Changing a nanobody against a PaaX family transcriptional regulator

The target is a PaaX family transcriptional regulator from the unclassified Parcubacteria group.

Target sequence: MTKEGEKVLRKWELADYSLRKPKKWDGKWRMIIFDIPEKKRKVRKQISTLFNQAGLHRLQDSVWVYPYDCEDIIGLLKTDFGIGKDLLYVIANEIENDKHLRSEFGLLNS

Starting nanobody, numbered sequentially along the chain like the target: QVQLQESGGGLVQAGGSLRLSCAASGTTSSYDYDGWYRQAPGKQREWVAGILSTGIKVYADFVKGRFTISRDNAKNTVFLQMNSLKPEDTAVYYCNRRKLGGGSDYNPWGKGTQVTVSS

Modelled complex:
Amino acid sequence: MTKEGEKVLRKWELADYSLRKPKKWDGKWRMIIFDIPEKKRKVRKQISTLFNQAGLHRLQDSVWVYPYDCEDIIGLLKTDFGIGKDLLYVIANEIENDKHLRSEFGLLNS
Amino acid sequence: QVQLQESGGGLVQAGGSLRLSCAASGTTSSYDYDGWYRQAPGKQREWVAGILSTGIKVYADFVKGRFTISRDNAKNTVFLQMNSLKPEDTAVYYCNRRKLGGGSDYNPWGKGTQVTVSS
């Protein structure tokens, strides 16, 4: 982990930082698609740990999803981990057959 | 190494349809995701739609049911069916494949295919 990556993790822990969870889901999925080069495997593992701790769900090896705003974590990844070119952040209005995802996030009755 | 080639663009009247193709060639290897993107002059490239290797389809908000992504595994080709086209859809359309461990340099962007929607 780089010194900047350690700063991000400490800031997350010490500031009681968490992704916002609004009272009502807007029905859109935030998707993070990233594929870190194999030569940066340690950085990829560090980011996966952060995503798990923040509560993101992994759809596939390089595809992660969350129902709520992720802009703060995306900003940190681009500036503090330096992986902006390896990362795609998109807001999907629809994920086909998302019932499992909605169950994972407690959104089935919303 | 995988090479992707976009085709199927053209000039079409508003309300019309086009079907874009993204043919993959080269060594077949595992992948996670194929996506369609577009870039209009003076604008940043924006995501349009994607299909995961598991078959899951995802769409950007502005698509609103007008576009459908699909894949023909026998032809190793991903399609974007674009219906009810609007002048705002005018752009160069690109496809791109992502694989864990490959990085952005694994699948460089191609030349794309021009879509022009006249009013």

All structures and binding effects described here are predicted by computer, and none is measured in a laboratory.

The first variant is I56L, in the nanobody's CDR2, where the isoleucine only grazes target I95 and E96. It ranks lower than the starting design, which remains the parent. The variant cannot be placed on the target with confidence, and such faint original contacts do little to explain why.

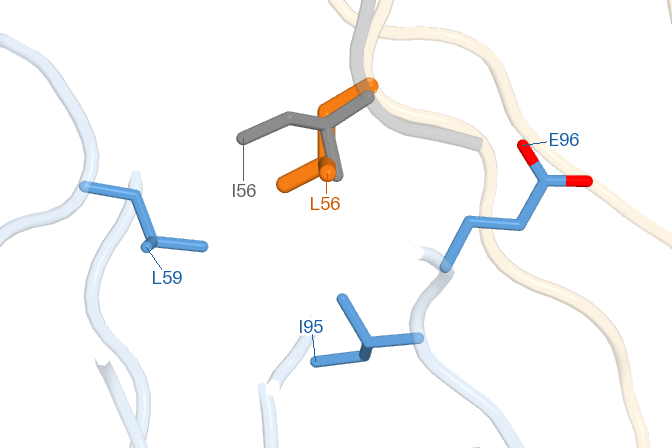
I56L near target L59, I95 and E96, with the old side chain in gray, the new one in orange and target residues in blue. Dashes in these pictures mark polar contacts in a single prediction; the text counts only contacts that most of the models share.

G103I alters a CDR3 glycine whose backbone hydrogen-bonds to the backbone of target D35. This variant ranks lower and has no reliable binding pose. Glycine allows close approaches and unusual backbone angles, so a side chain here may disturb the pairing.

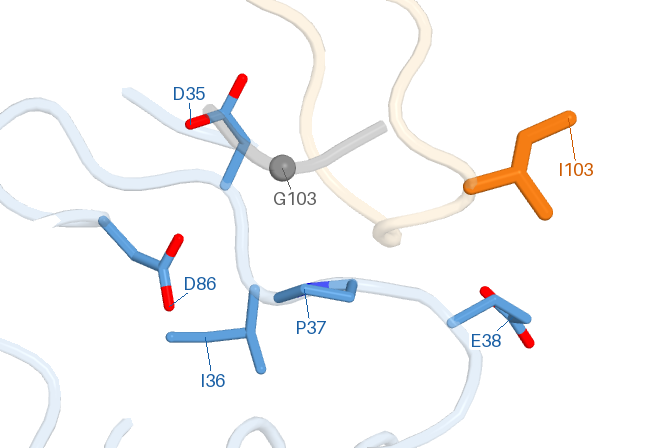
G103I laid onto the parent's pose, beside target D35, I36, P37 and E38.

In CDR2, T54 rests against target Q60 and hydrogen-bonds to it. T54P ranks below the parent, and its position on the target is uncertain. Proline removes the hydroxyl and the backbone NH while restricting the chain, which could distort the loop next to Q60.

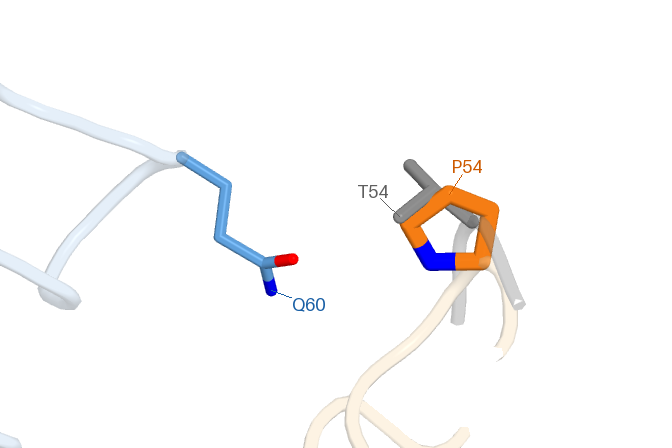
T54P beside target Q60.

L100N replaces a CDR3 leucine that lies against target D61 and S62. The variant ranks higher and becomes the parent. The asparagine still touches D61 but gains no contacts, and nanobody S104 loses a backbone hydrogen bond to target D86. The contacts do not explain the gain, though a polar side chain plausibly suits these polar neighbors better than leucine.

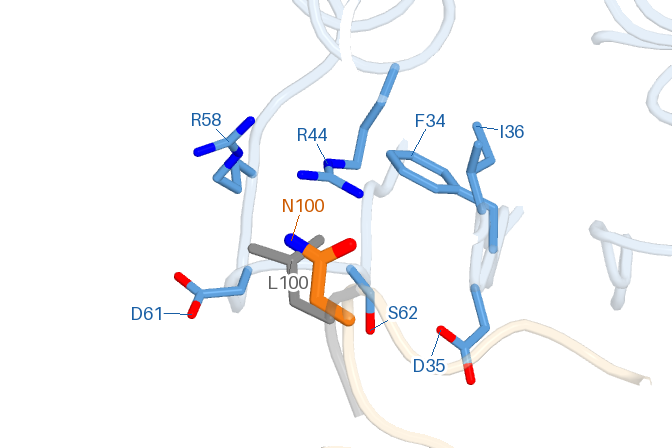
L100N with target D35, R44, D61 and S62 among its neighbors.

Nanobody S53, in CDR2, hydrogen-bonds to target Q60. Changing it to asparagine, S53N, lowers the ranking. The new residue also bonds to Q60, so the cause is unclear; the larger side chain may fit the turn less comfortably.

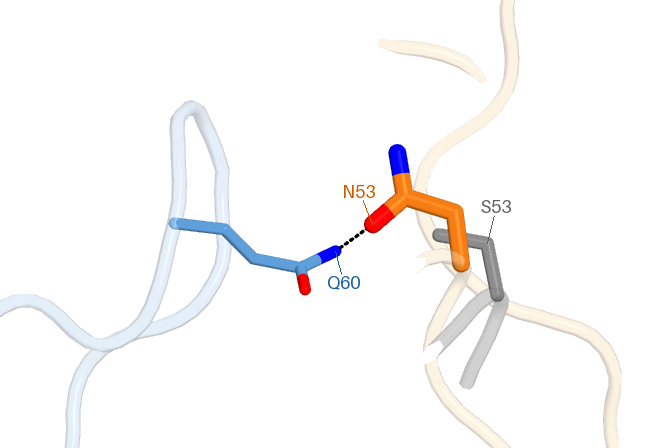
S53N next to target Q60.

G103F puts an aromatic ring on the CDR3 glycine that holds target D35 through its backbone. It ranks lower than the parent. The bonds from this position to D35 disappear, and the phenylalanine merely brushes target I36 and E38. The ring seems to displace the loop while offering little in return.

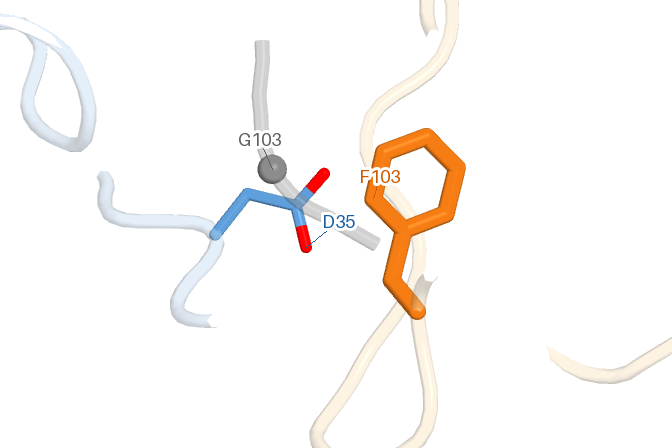
G103F near target D35, with the parent laid onto the variant's pose.

K57G removes a CDR2 lysine that, in the current parent, makes only slight contact with target E94. This variant ranks higher, so K57G is carried forward with L100N. The glycine pairs with the backbone of target E96, as the lysine did in the starting design, and makes a further backbone hydrogen bond to that residue. Nanobody I56 now packs against E96, and nanobody Y59 hydrogen-bonds to it. At target Q60, nanobody S53 gains a backbone bond while T54 loses its hydrogen bond. Glycine probably lets this stretch settle closer to the target.

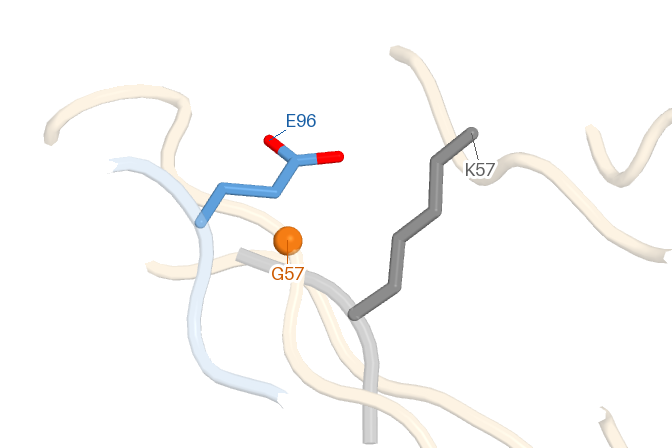
K57G alongside target E96.

K99V changes a CDR3 lysine that hardly reaches target D35. It ranks about level with the parent and is not kept. The valine bonds to D35 through its backbone, while nanobody R98 loses contact with target L88. The lysine's charge appears to contribute little.

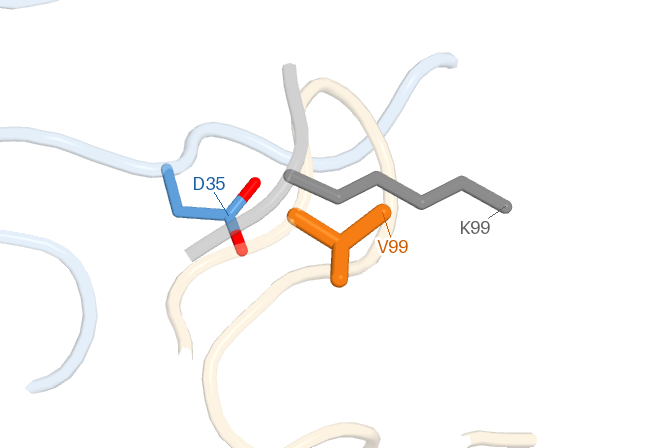
K99V near target D35.

Y33, in the nanobody's CDR1, packs against target I33. The Y33D variant ranks far lower, with no dependable pose. Aspartate likely fails because it puts a short, charged side chain where a broad ring covered a hydrophobic residue.

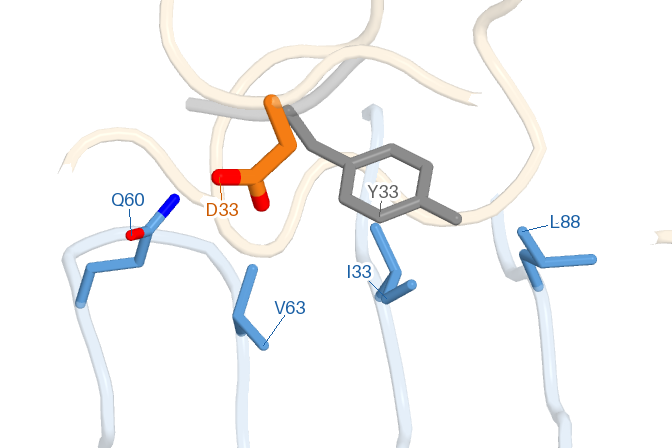
Y33D laid onto the parent's pose, among target I33, Q60, V63 and L88.

G103N tries a polar side chain in place of the CDR3 glycine bonded to target D35. The result ranks lower, and the asparagine makes no consistent contact with the target. Branched, aromatic and polar replacements all fall short of glycine, suggesting that the backbone pairing needs a residue without a side chain.

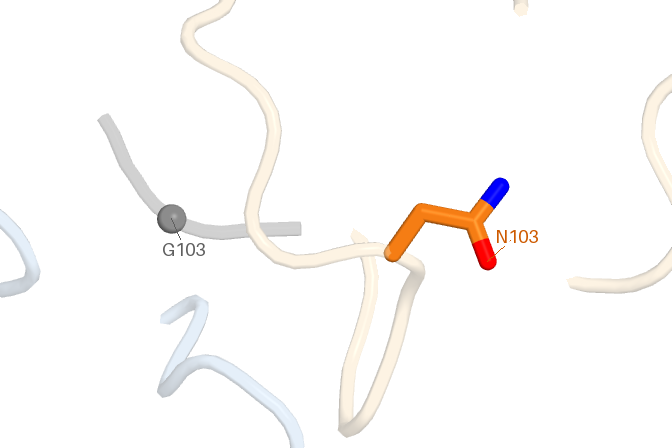
G103N with the parent laid onto the variant's pose and no target residue close enough to be drawn.

Y31D replaces a CDR1 tyrosine that has no consistent contact with the target. It ranks higher, and the parent becomes Y31D/K57G/L100N. The aspartate hydrogen-bonds to target Q60 and S62 through both side chain and backbone, and also bonds to the backbone of target D61 and S62. Its nanobody neighbor D32 gives up its bonds to S62 and is no longer close to target D61, while nanobody N100 gains a hydrogen bond to target R44. D31 now sits against the like charge of target D61 itself, but the new bonding network apparently outweighs that repulsion.

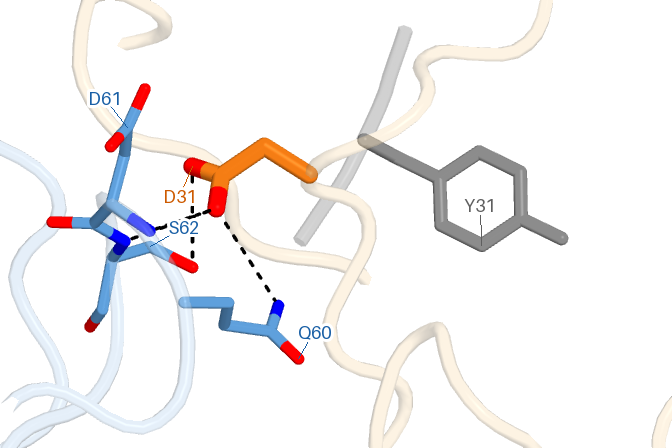
Y31D beside target Q60, D61 and S62.

In CDR3, G102 only lightly touches target D35 and I36. G102K leaves the ranking about where it was, and the parent stands. The lysine bonds to D35 through its backbone but forms no salt bridge. Nanobody R98 stops packing against D35, and N100 loses its bond to target R44 and its contact with target D61. Gains and losses may cancel, and this glycine seems more tolerant than G103.

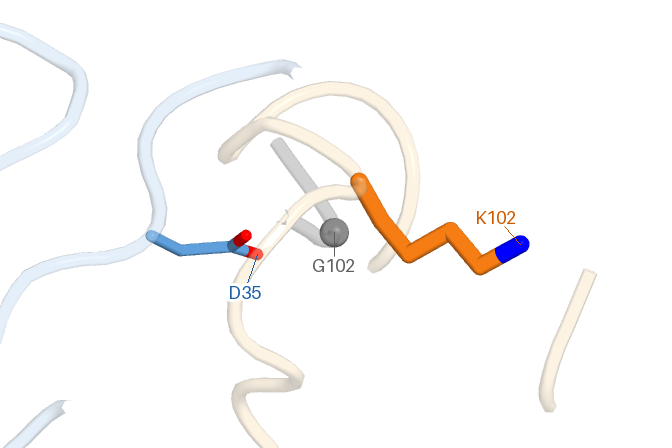
G102K close to target D35.

N100S shortens the CDR3 asparagine, which now hydrogen-bonds to target R44 and packs against R44 and target D61. The variant ranks about the same, so asparagine stays. Serine touches target D61 and S62 but not R44, and nanobody S104 loses its bond to the backbone of target K85. Since serine matches asparagine, which outranked leucine, being small and polar probably matters more here than reaching R44.

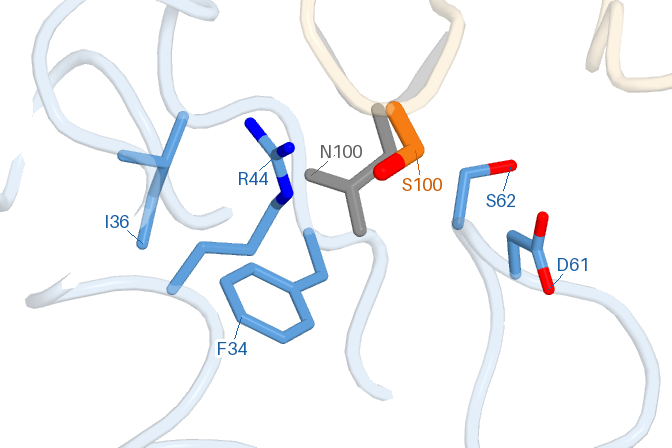
N100S among target I36, R44, D61 and S62.

L52F enlarges a CDR2 leucine nestled against target L59 and V63. It ranks far below the parent. The phenylalanine keeps both contacts and adds target M31, yet in CDR3, N100 loses its bond to target R44 and S104 its bond to target K85. The ring may be too bulky for this site, shifting the nanobody enough to cost contacts elsewhere.

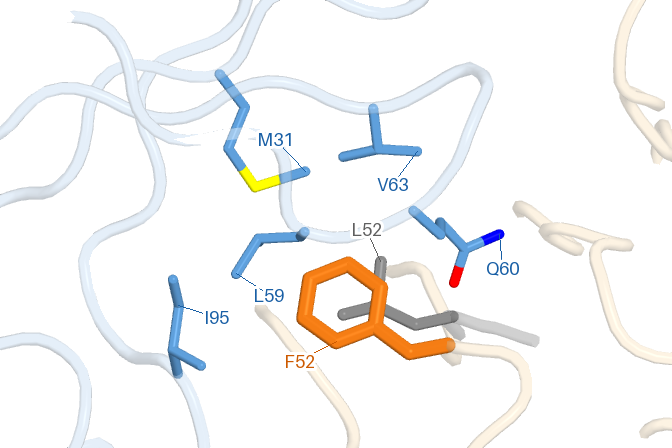
L52F among target M31, L59, Q60 and V63.

The CDR3 arginine R98 forms a salt bridge with target D35 and packs against both it and target I33. Reversing the charge with R98D sends the ranking far lower, and no trustworthy pose emerges. Aspartate would be expected to repel D35, and it is probably too short to cover I33.

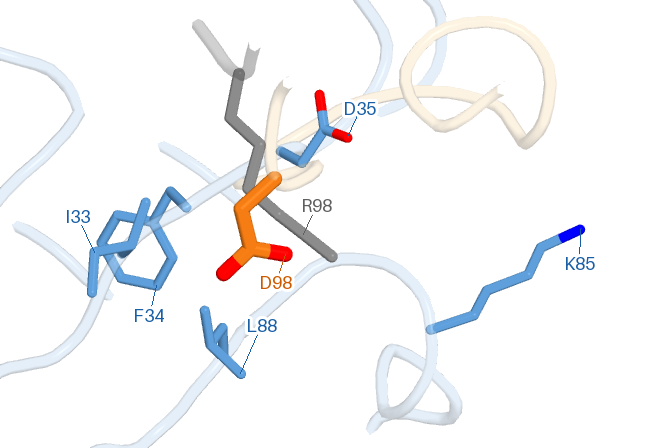
R98D laid onto the parent's pose, near target I33, D35, K85 and L88.

Y33F removes the hydroxyl from the CDR1 tyrosine, which in this parent lies against target I33 and V63. The ranking is essentially unchanged, and the tyrosine is retained. Phenylalanine keeps both contacts. Elsewhere, nanobody L52 picks up target Q60, R98 trades packing against target D35 for target L88, and N100 loses touch with target D61. The hydroxyl appears dispensable.

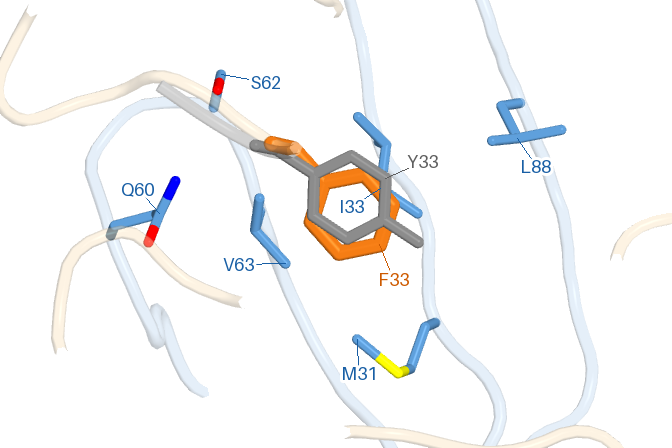
Y33F with target M31, I33, V63 and L88 nearby.

Y33M swaps the same ring, packed against target I33 and V63, for a flexible hydrophobic chain. This variant ranks far lower. Methionine still touches both residues, while nanobody N100 gains a hydrogen bond to target S62 and stops packing against target R44. These shifts hardly explain so large a drop. With phenylalanine tolerated and both methionine and aspartate costly, the position likely needs a flat, rigid ring.

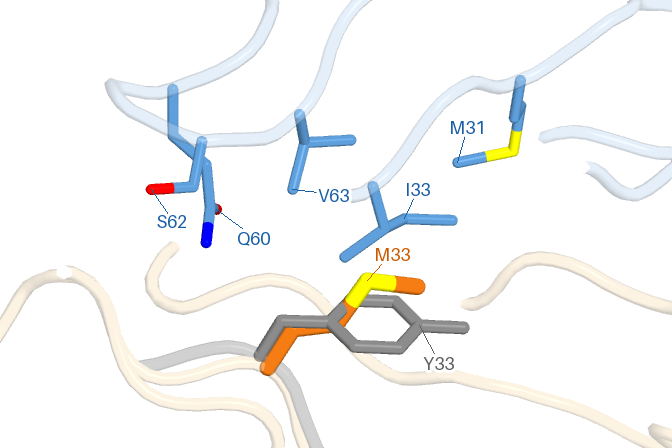
Y33M facing target M31, I33 and V63.

The best design overall is Y31D/K57G/L100N, which ranks far higher than the starting nanobody and has a confidently predicted interface.

Final sequence: QVQLQESGGGLVQAGGSLRLSCAASGTTSSDDYDGWYRQAPGKQREWVAGILSTGIGVYADFVKGRFTISRDNAKNTVFLQMNSLKPEDTAVYYCNRRKNGGGSDYNPWGKGTQVTVSS

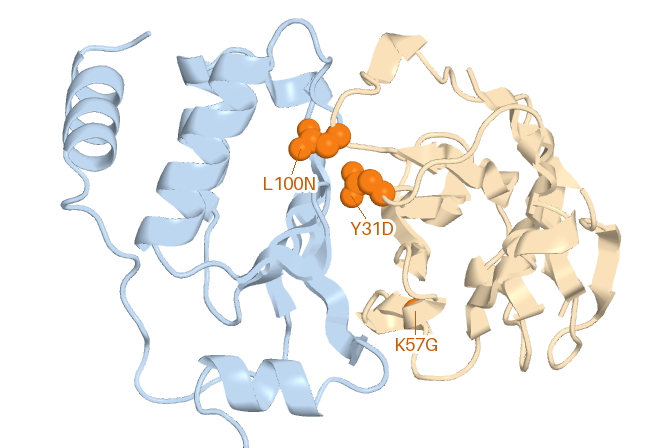
The final complex, with the target in pale blue, the nanobody in pale orange and the side chains that differ from the start as orange spheres.

On this target, the predictions favor a closely fitted hydrophobic center. That means an aromatic ring at nanobody position 33 against target I33 and V63, and leucine at 52 against target L59 and V63. Beside them, arginine at 98 covers target I33 and pairs with the charge of D35. Nanobody Y37, W47 and V58 extend the packing over target L88, V90, A92, M31 and I95, and nanobody D105 forms a salt bridge with target K85, though none of these positions is varied here.

Around that center, the predictions favor small polar residues and close backbone contact. Aspartate at nanobody position 31 and serine at 53 engage the target's Q60 to S62 segment, and asparagine or serine suits position 100. Glycine at 57 lies along target E96, and glycine at 103 along target D35. Positions 99 and 102 accept the changes tried without benefit. The changes to avoid for predicted binding are a side chain at 103, loss of the ring at 33, a ring at 52 and a negative charge at 98, along with the less costly S53N, T54P and I56L.